# Tuning an antibody against a fungal cytochrome b5-like protein

The target was a cytochrome b5 heme-binding domain-containing protein from the leotiomyceta fungi, possibly represented here by just one domain. Its binding site combined a helical face, carrying both aromatic and charged side chains, with several neighbouring loops.

Target sequence: MSLIRMMIGVDGGKCYVAIKGKVYDVTGNKAYQPGGSYHVFAGKDASRALGKTSTKPEDVQADWSDLDDKEKGVLEDWVTFFSKRYNIVGVVEGATNLG

Starting antibody Fv: VH: QVQLVESGGGLIQPGGSLRLSCAASGFDFEGYFMSWVRQAPGKGLEWVSVIDLLGIPEYADSVKGRFTISRDNSKNTLYLQMNSLRAEDTAVYYCARDYSGSTPPQYWGQGTLVTVSS VL: QSALTQPPSASGSPGQSVTISCTGTSSDVHGPRFVSWYQQHPGKAPKLMIYEVSKRPSGVPDRFSGSKSGNTASLTVSGLQAEDEADYYCSSYVANGYYDVFGGGTKLTVL

The two are predicted to dock like this:
Amino acid sequence: MSLIRMMIGVDGGKCYVAIKGKVYDVTGNKAYQPGGSYHVFAGKDASRALGKTSTKPEDVQADWSDLDDKEKGVLEDWVTFFSKRYNIVGVVEGATNLG
Amino acid sequence: QVQLVESGGGLIQPGGSLRLSCAASGFDFEGYFMSWVRQAPGKGLEWVSVIDLLGIPEYADSVKGRFTISRDNSKNTLYLQMNSLRAEDTAVYYCARDYSGSTPPQYWGQGTLVTVSS
Amino acid sequence: QSALTQPPSASGSPGQSVTISCTGTSSDVHGPRFVSWYQQHPGKAPKLMIYEVSKRPSGVPDRFSGSKSGNTASLTVSGLQAEDEADYYCSSYVANGYYDVFGGGTKLTVL
Repeated sequence: MSLIRMMIGVDGGKCYVAIKGKVYDVTGNKAYQPGGSYHVFAGKDASRALGKTSTKPEDVQADWSDLDDKEKGVLEDWVTFFSKRYNIVGVVEGATNLG
Repeated sequence: QVQLVESGGGLIQPGGSLRLSCAASGFDFEGYFMSWVRQAPGKGLEWVSVIDLLGIPEYADSVKGRFTISRDNSKNTLYLQMNSLRAEDTAVYYCARDYSGSTPPQYWGQGTLVTVSS
Repeated sequence: QSALTQPPSASGSPGQSVTISCTGTSSDVHGPRFVSWYQQHPGKAPKLMIYEVSKRPSGVPDRFSGSKSGNTASLTVSGLQAEDEADYYCSSYVANGYYDVFGGGTKLTVL
């Protein structure tokens, strides 16, 4: 998790987002850079927020255990979207939200 | 059955504005990304914009800053606000149902023609 | 310009096979799973023929097939019929975003 916090897209650096324990390289997508609509996810686990269809900072957390079935389906659609669009560059060590 | 019906195209002078609409039916509209793809006369397909489930857009560089994609899930409608139109924006504009996580755009409308001419 | 290169035209006689290529860089043709092919008849919207390199949507005849080798994807139309005369576009997703890029298109003529 500490490496993810350092990778928030500043000064042309790498930008990473974690979803269900996998770390995706979203570098080059301006939506995740400072000022972008998804920057709230940069360097963080977006699992709960994506399932909730939310960009609220309080929803940006790894624990998605309170999602209902529809929200879990939305989260899975986001996982599939990321897996087709971005490289996985790692896994979050000790993740408990894999599934 | 899945249906997408575009409207709002027409003839406009350079510098003008148009708003395109795409009425969607036969599927869970809010569960899909939606996109606009255009095709200039005699030319190939060009992706214009996509909007995700959160209403967050991405744009082709050629339209960024001039076009705004939006969606109204309560009306099952996709929009494209086109400002500062140029002759090179002349095209048929297609609405397409994009990702729900498994399939690329499979369903397309029949398109609406935008002509930008002085 | 398009990052996916297709020949501008291809042709064949009825009953023959024709292959249309789509070549990009490794970043543009991202892995074998993500290439799609669209057919477009004049005045019509594009129709998805192949996705994820080689999968056919329901209703697409099995004489349309897709493959990939290195940075080149291929659409093969076997048993060529008059109605196959159309424009064909490949597409692949943009590695840094979430929209697809299209090849320049290939006009297939049935002789």

All structures and binding effects here were computed, and none was measured at the bench. Numbering runs sequentially along each chain rather than following an antibody scheme. Antibody residues are marked heavy or light, and the rest belong to the target.

In the starting model, the heavy chain covered Tyr38, Trp78 and Phe81 and reached out to Lys70, while the light chain gathered around Lys84 and Arg85. Each variant was built on, and compared with, the best design so far, called the parent sequence.

## CDR-H2 and the light-chain rim

The first variant combined heavy aspartate 52 to isoleucine with light phenylalanine 34 to aspartate, and it was predicted to impair binding. Heavy Asp52, in CDR-H2, had hydrogen-bonded to Tyr38 and rested against Trp78, while light Phe34, in CDR-L1, had lain against Lys84. Isoleucine cannot make that hydrogen bond, and aspartate offers little nonpolar surface. The complex could not be modelled reliably, and either mutation could have been responsible.

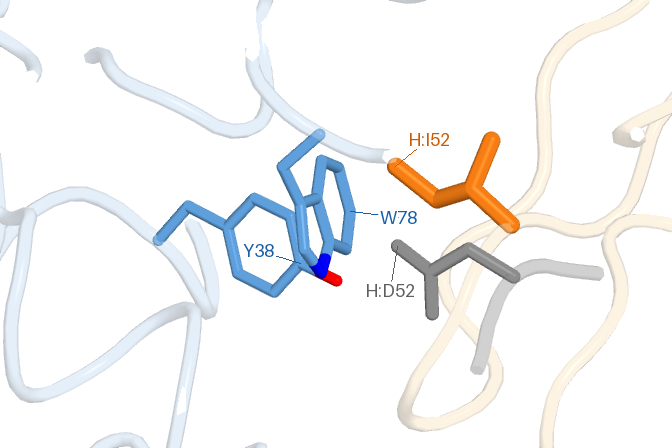
Heavy aspartate 52 to isoleucine near Tyr38 and Trp78, with the old side chain gray, the new one orange and target residues blue. Dashes in these pictures mark polar contacts in a single prediction; the description keeps to bonds found in a majority of the models.

With heavy aspartate 52 to glutamate alone, predicted binding was weaker. No dependable pose emerged, even though the charge was preserved. The extra methylene may have carried the carboxylate past the spot where it could meet Tyr38.

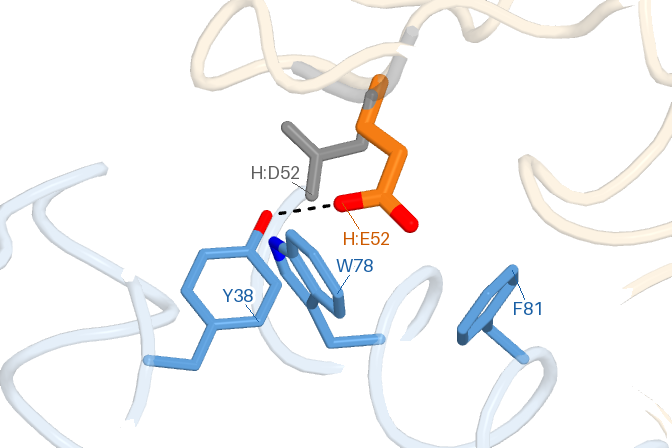
Heavy aspartate 52 to glutamate, shown with Tyr38, Trp78 and Phe81.

Heavy aspartate 52 to phenylalanine, together with light tyrosine 93 to tryptophan, was inferior by the score. Light Tyr93, in CDR-L3, had leaned on Lys84 and Arg85. Both replacements added bulk, and one removed the partner of Tyr38, but the pose was too uncertain to show which mattered.

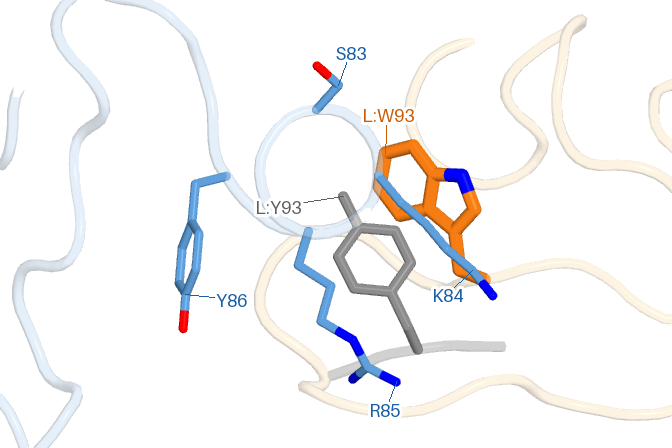
Light tyrosine 93 to tryptophan beside target residues Ser83 to Tyr86.

Light phenylalanine 34 to tyrosine left predicted binding about the same, so the parent sequence stayed. The new ring lay against Lys84 as the old one had, and its hydroxyl found no evident partner. Elsewhere, heavy Leu53 took over a Trp78 contact from heavy Leu54.

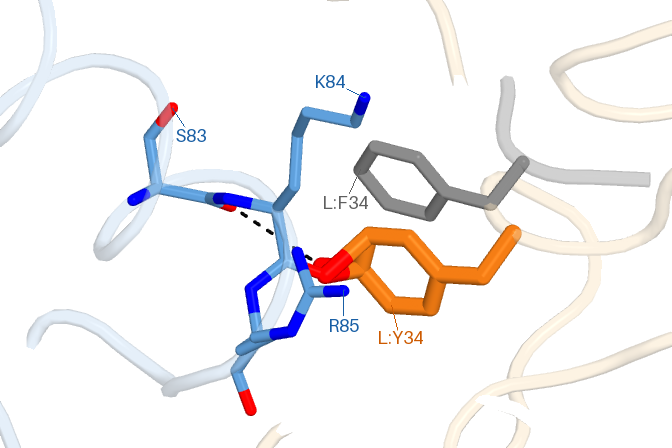
Light phenylalanine 34 to tyrosine, with Ser83, Lys84 and Arg85.

Changing heavy leucine 53 to aspartate was expected to hurt. The leucine had only grazed Thr53, Val74 and Trp78, yet the variant could not be placed with confidence. A charge beside this largely nonpolar patch may have been costly, even at a position with so little direct contact.

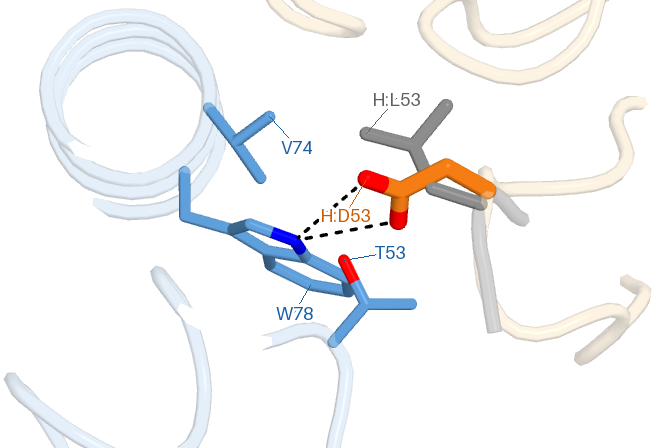
Heavy leucine 53 to aspartate near the target's Thr53, Val74 and Trp78.

When heavy aspartate 52 to phenylalanine was tried by itself, the modelled interface deteriorated. There was again no reliable pose, so this mutation was harmful without the light-chain tryptophan. Aromatic neighbours did not make this a place for another ring, probably because it was too bulky and could not hydrogen-bond to Tyr38.

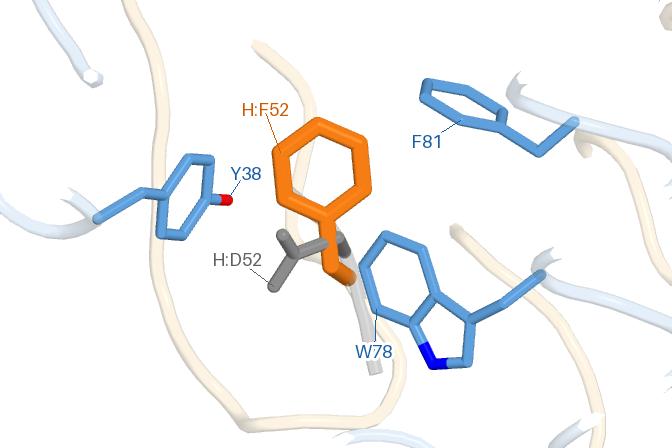
Heavy aspartate 52 to phenylalanine among Tyr38, Trp78 and Phe81.

## CDR-H3 and the helical face

Pairing heavy serine 100 to leucine with light phenylalanine 34 to methionine made no real difference by the score, and the pair was not kept. Heavy Ser100 had merely brushed Asp77, whereas leucine settled against Asp77, Trp78 and Phe81, and heavy Leu53 also gained contact with Trp78. However, light Met34 hardly reached Lys84, heavy Tyr99 left Phe81, and heavy Ser102 lost a backbone hydrogen bond with Lys84. The gains and losses may have cancelled.

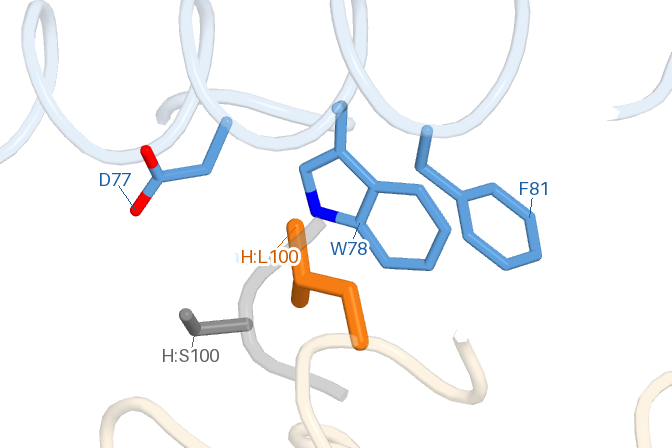
Heavy serine 100 to leucine with Asp77, Trp78 and Phe81, the old binder overlaid on the new pose.

Predicted binding was much weaker for heavy serine 100 to glycine plus heavy threonine 103 to glutamine. The original residues had made only glancing contact, with Asp77 and Lys84 respectively, so lost contacts hardly explain the result. A change in the shape or flexibility of CDR-H3 is possible, but no trustworthy pose was available to check.

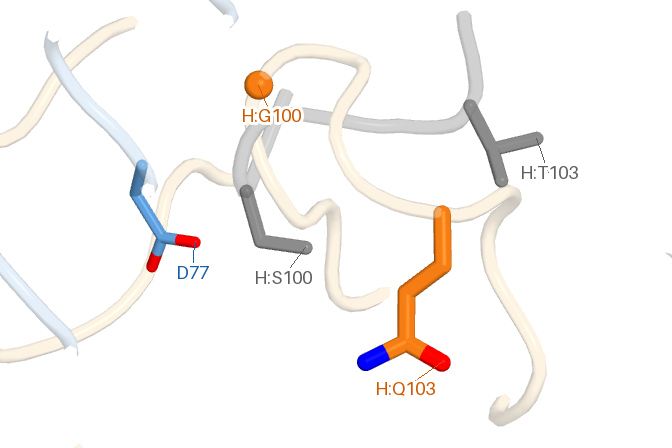
Heavy serine 100 to glycine and threonine 103 to glutamine, with Asp77.

Heavy serine 100 to arginine, combined with light phenylalanine 34 to tyrosine, was predicted to improve binding. The long, positive side chain of heavy Arg100 lay along Asp77 and formed a salt bridge with it, while light Tyr34 stayed against Lys84. Heavy Leu53 gained contact with Trp78 and heavy Leu54 with Thr55, although heavy Ser102 gave up its backbone hydrogen bond with Lys84. Since the tyrosine had been neutral alone, the arginine was the likelier source of the gain. Both mutations entered the parent sequence.

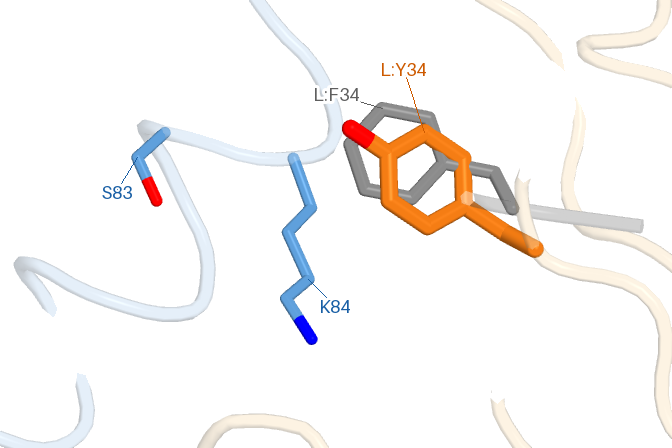
Light phenylalanine 34 to tyrosine next to Ser83 and Lys84.

## The patch around Tyr38 and Trp78

The modelled interface deteriorated sharply with heavy leucine 54 to lysine. In the parent sequence, this CDR-H2 leucine nestled among Tyr38, Thr53, Ser54, Thr55 and Trp78. Lysine yielded no credible pose, plausibly because it brought a charge into an uncharged patch with no acid to pair with.

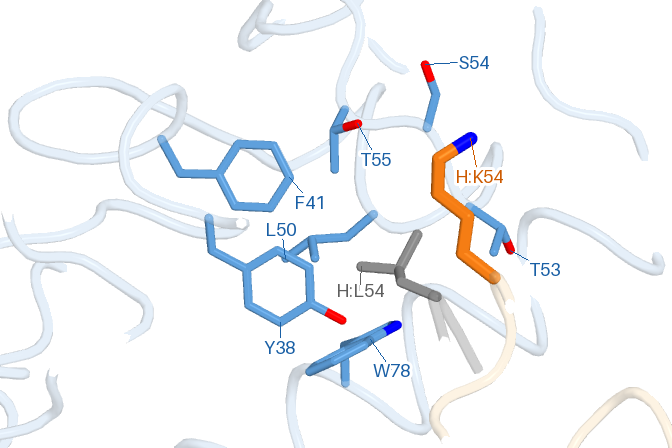
Heavy leucine 54 to lysine, with target residues including Tyr38, Phe41, Leu50 and Trp78.

Heavy leucine 54 to alanine was also expected to hurt, though less severely. Of the leucine's contacts, only a faint touch on Tyr38 remained. Taken with the lysine result, this suggested that the position needed both nonpolar character and enough volume to fill the space.

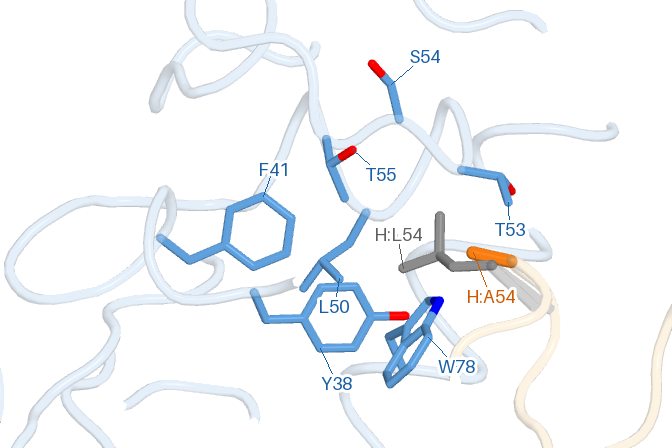
Heavy leucine 54 to alanine, with target residues including Tyr38, Thr53, Ser54 and Trp78.

Heavy aspartate 52 to glycine was far inferior by the score. Removing the side chain took away the groups that had met Tyr38 and Trp78, and the pose became unreliable. Longer, bulkier and smaller replacements had now all fared poorly, which pointed to a need for aspartate's particular reach and hydrogen bonding.

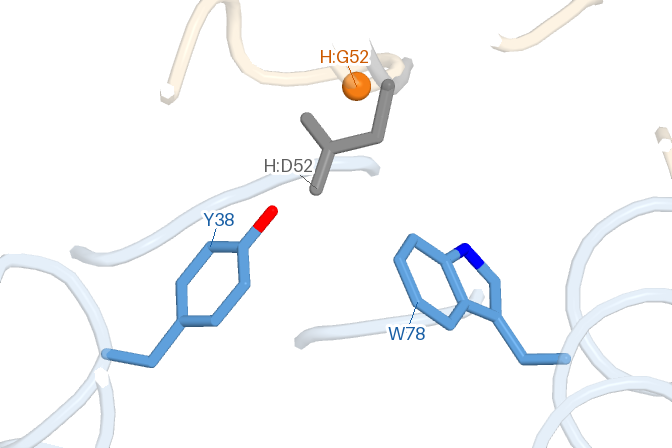
Heavy aspartate 52 to glycine beside Tyr38 and Trp78.

## The flanks near Lys70, Lys84 and Arg85

A variant with light tyrosine 34 to asparagine and light tyrosine 93 to arginine was predicted to impair binding severely. Both rings had lain against Lys84, and in this parent light Tyr93 also touched Arg85 and hydrogen-bonded to the Lys84 backbone. Asparagine offered less surface, and arginine may have been repelled by the two basic residues. With no confident model, their effects could not be separated.

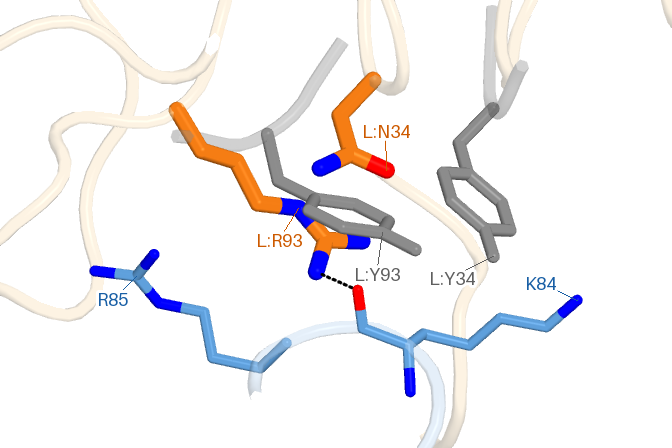
Light tyrosine 93 to arginine and tyrosine 34 to asparagine, with Lys84 and Arg85.

The heavy-chain mutations glutamate 30 to lysine, phenylalanine 33 to tyrosine and serine 102 to arginine together made predicted binding far weaker. In CDR-H1, heavy Glu30 had formed a salt bridge with Lys70 and heavy Phe33 had covered Trp78 and Phe81, while heavy Ser102 in CDR-H3 had touched Lys84. The variant put positive charges where target lysines had been met and added a hydroxyl at an aromatic contact. Any of these could have contributed, and the pose was not dependable.

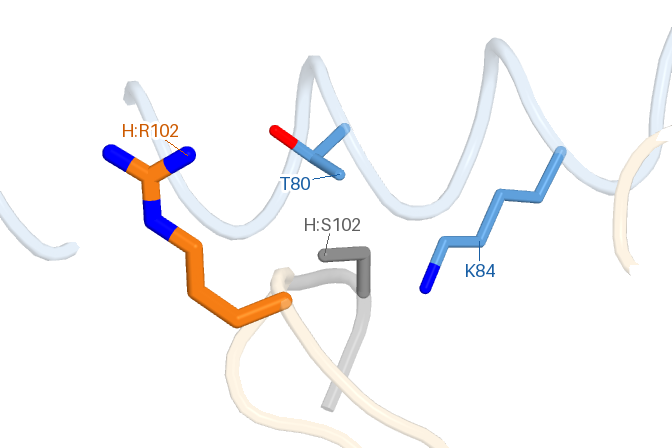
Heavy serine 102 to arginine near Thr80 and Lys84.

Heavy tyrosine 99 to phenylalanine with light glutamate 52 to tyrosine was expected to hurt badly. Heavy Tyr99 had rested on Phe81 and Arg85, and light Glu52, in CDR-L2, had formed a salt bridge with Lys84. Losing that charge pair is a tempting explanation, but no convincing pose emerged, and the missing hydroxyl on the heavy chain could also have mattered.

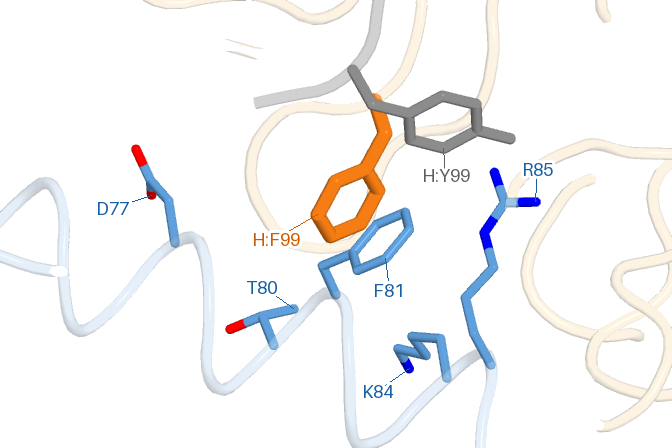
Heavy tyrosine 99 to phenylalanine, with Asp77, Thr80, Phe81, Lys84 and Arg85.

With light tyrosine 93 to isoleucine, the modelled interface improved greatly, and the variant became the parent sequence. Isoleucine kept the contacts with Lys84 and Arg85 but lost the hydrogen bond to the Lys84 backbone, while light Tyr98 gained contact with Tyr38. These changes do not fully explain so large a gain. A compact, uncharged side chain may have let CDR-L3 sit better, which would be consistent with the poor, though confounded, results for tryptophan and arginine.

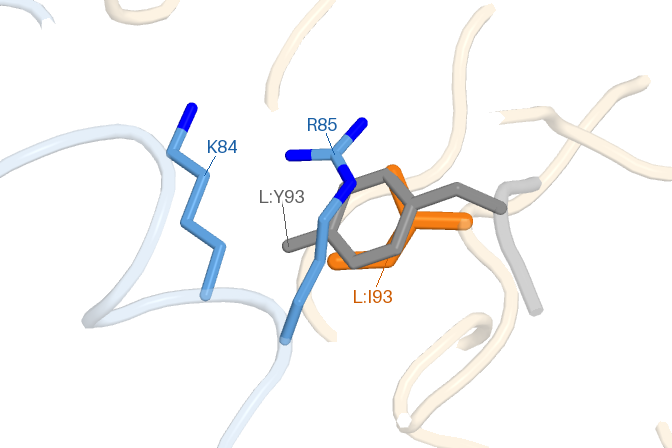
Light tyrosine 93 to isoleucine alongside Lys84 and Arg85.

Combining heavy isoleucine 56 to leucine, light glycine 97 to serine and light tyrosine 98 to glutamate gave stronger predicted binding, and all were kept. Heavy Leu56 stayed on Tyr38 and traded Ser37 for Ala31. Light Ser97 preserved the glycine's backbone hydrogen bond with Arg85, and light Glu98 kept contact with Phe81 but let go of Tyr38. New hydrogen bonds linked heavy Glu58 to Asn29 and, through the backbone, light Tyr99 to Arg85. A small reseating of the loops may have helped, but no single mutation could be credited.

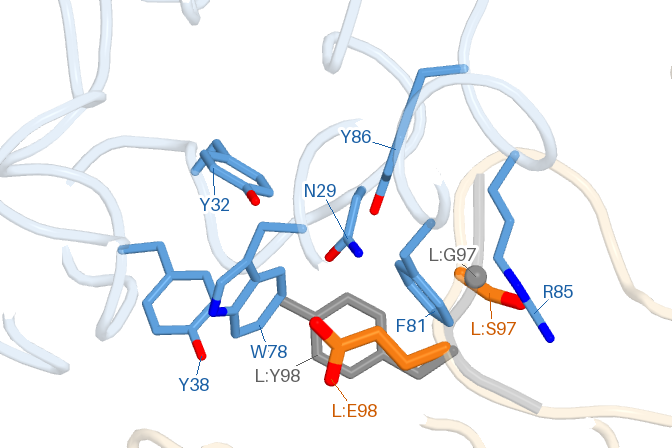
Light tyrosine 98 to glutamate and glycine 97 to serine, with target residues including Asn29, Tyr38, Phe81 and Arg85.

## The resulting complex

That last variant was the best overall, with a confidently modelled interface and much stronger predicted binding than the start. It carried heavy Leu56 and Arg100, and light Tyr34, Ile93, Ser97 and Glu98.

Final sequence: VH: QVQLVESGGGLIQPGGSLRLSCAASGFDFEGYFMSWVRQAPGKGLEWVSVIDLLGLPEYADSVKGRFTISRDNSKNTLYLQMNSLRAEDTAVYYCARDYRGSTPPQYWGQGTLVTVSS VL: QSALTQPPSASGSPGQSVTISCTGTSSDVHGPRYVSWYQQHPGKAPKLMIYEVSKRPSGVPDRFSGSKSGNTASLTVSGLQAEDEADYYCSSIVANSEYDVFGGGTKLTVL

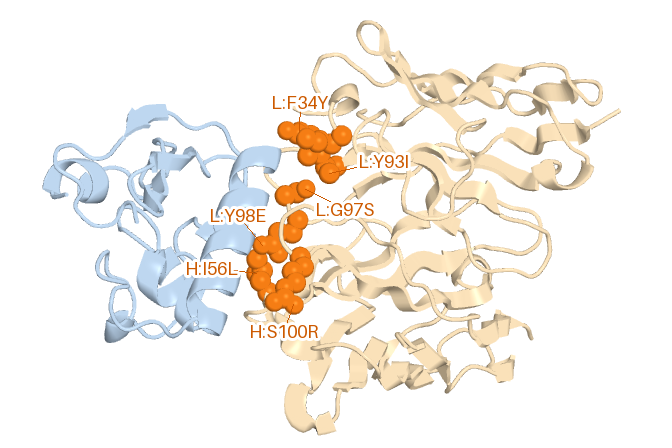
The whole final complex, with the target pale blue, the binder pale orange and side chains that differ from the start as orange spheres.

## What this target wants from a binder

At the centre, the predictions favor nonpolar cover for Tyr38, Trp78 and Phe81, supplied by heavy Phe33, Leu54, Leu56 and Tyr99, with a short acid at heavy 52 to hydrogen-bond to Tyr38. Single mutations gave the clearest support for keeping heavy Asp52, Leu53 and Leu54.

Around the edge, the models favor complementary charges: heavy Arg100 for Asp77, heavy Asp28 and Glu30 for Lys70, light Glu52 for Lys84 and light Asp100 for Arg85. None of these pairs was tested in isolation. Beside Lys84 and Arg85, they favor isoleucine at light 93 and accept either phenylalanine or tyrosine at light 34, with CDR-L3 backbone hydrogen bonds holding Arg85.

The predictions argue against replacing heavy Asp52, even with glutamate, and against putting aspartate at heavy 53 or lysine or alanine at heavy 54. More tentatively, because the evidence came from combined mutations, they disfavor glycine at heavy 100, tryptophan at light 93, and positive charges facing Lys70, Lys84 or Arg85.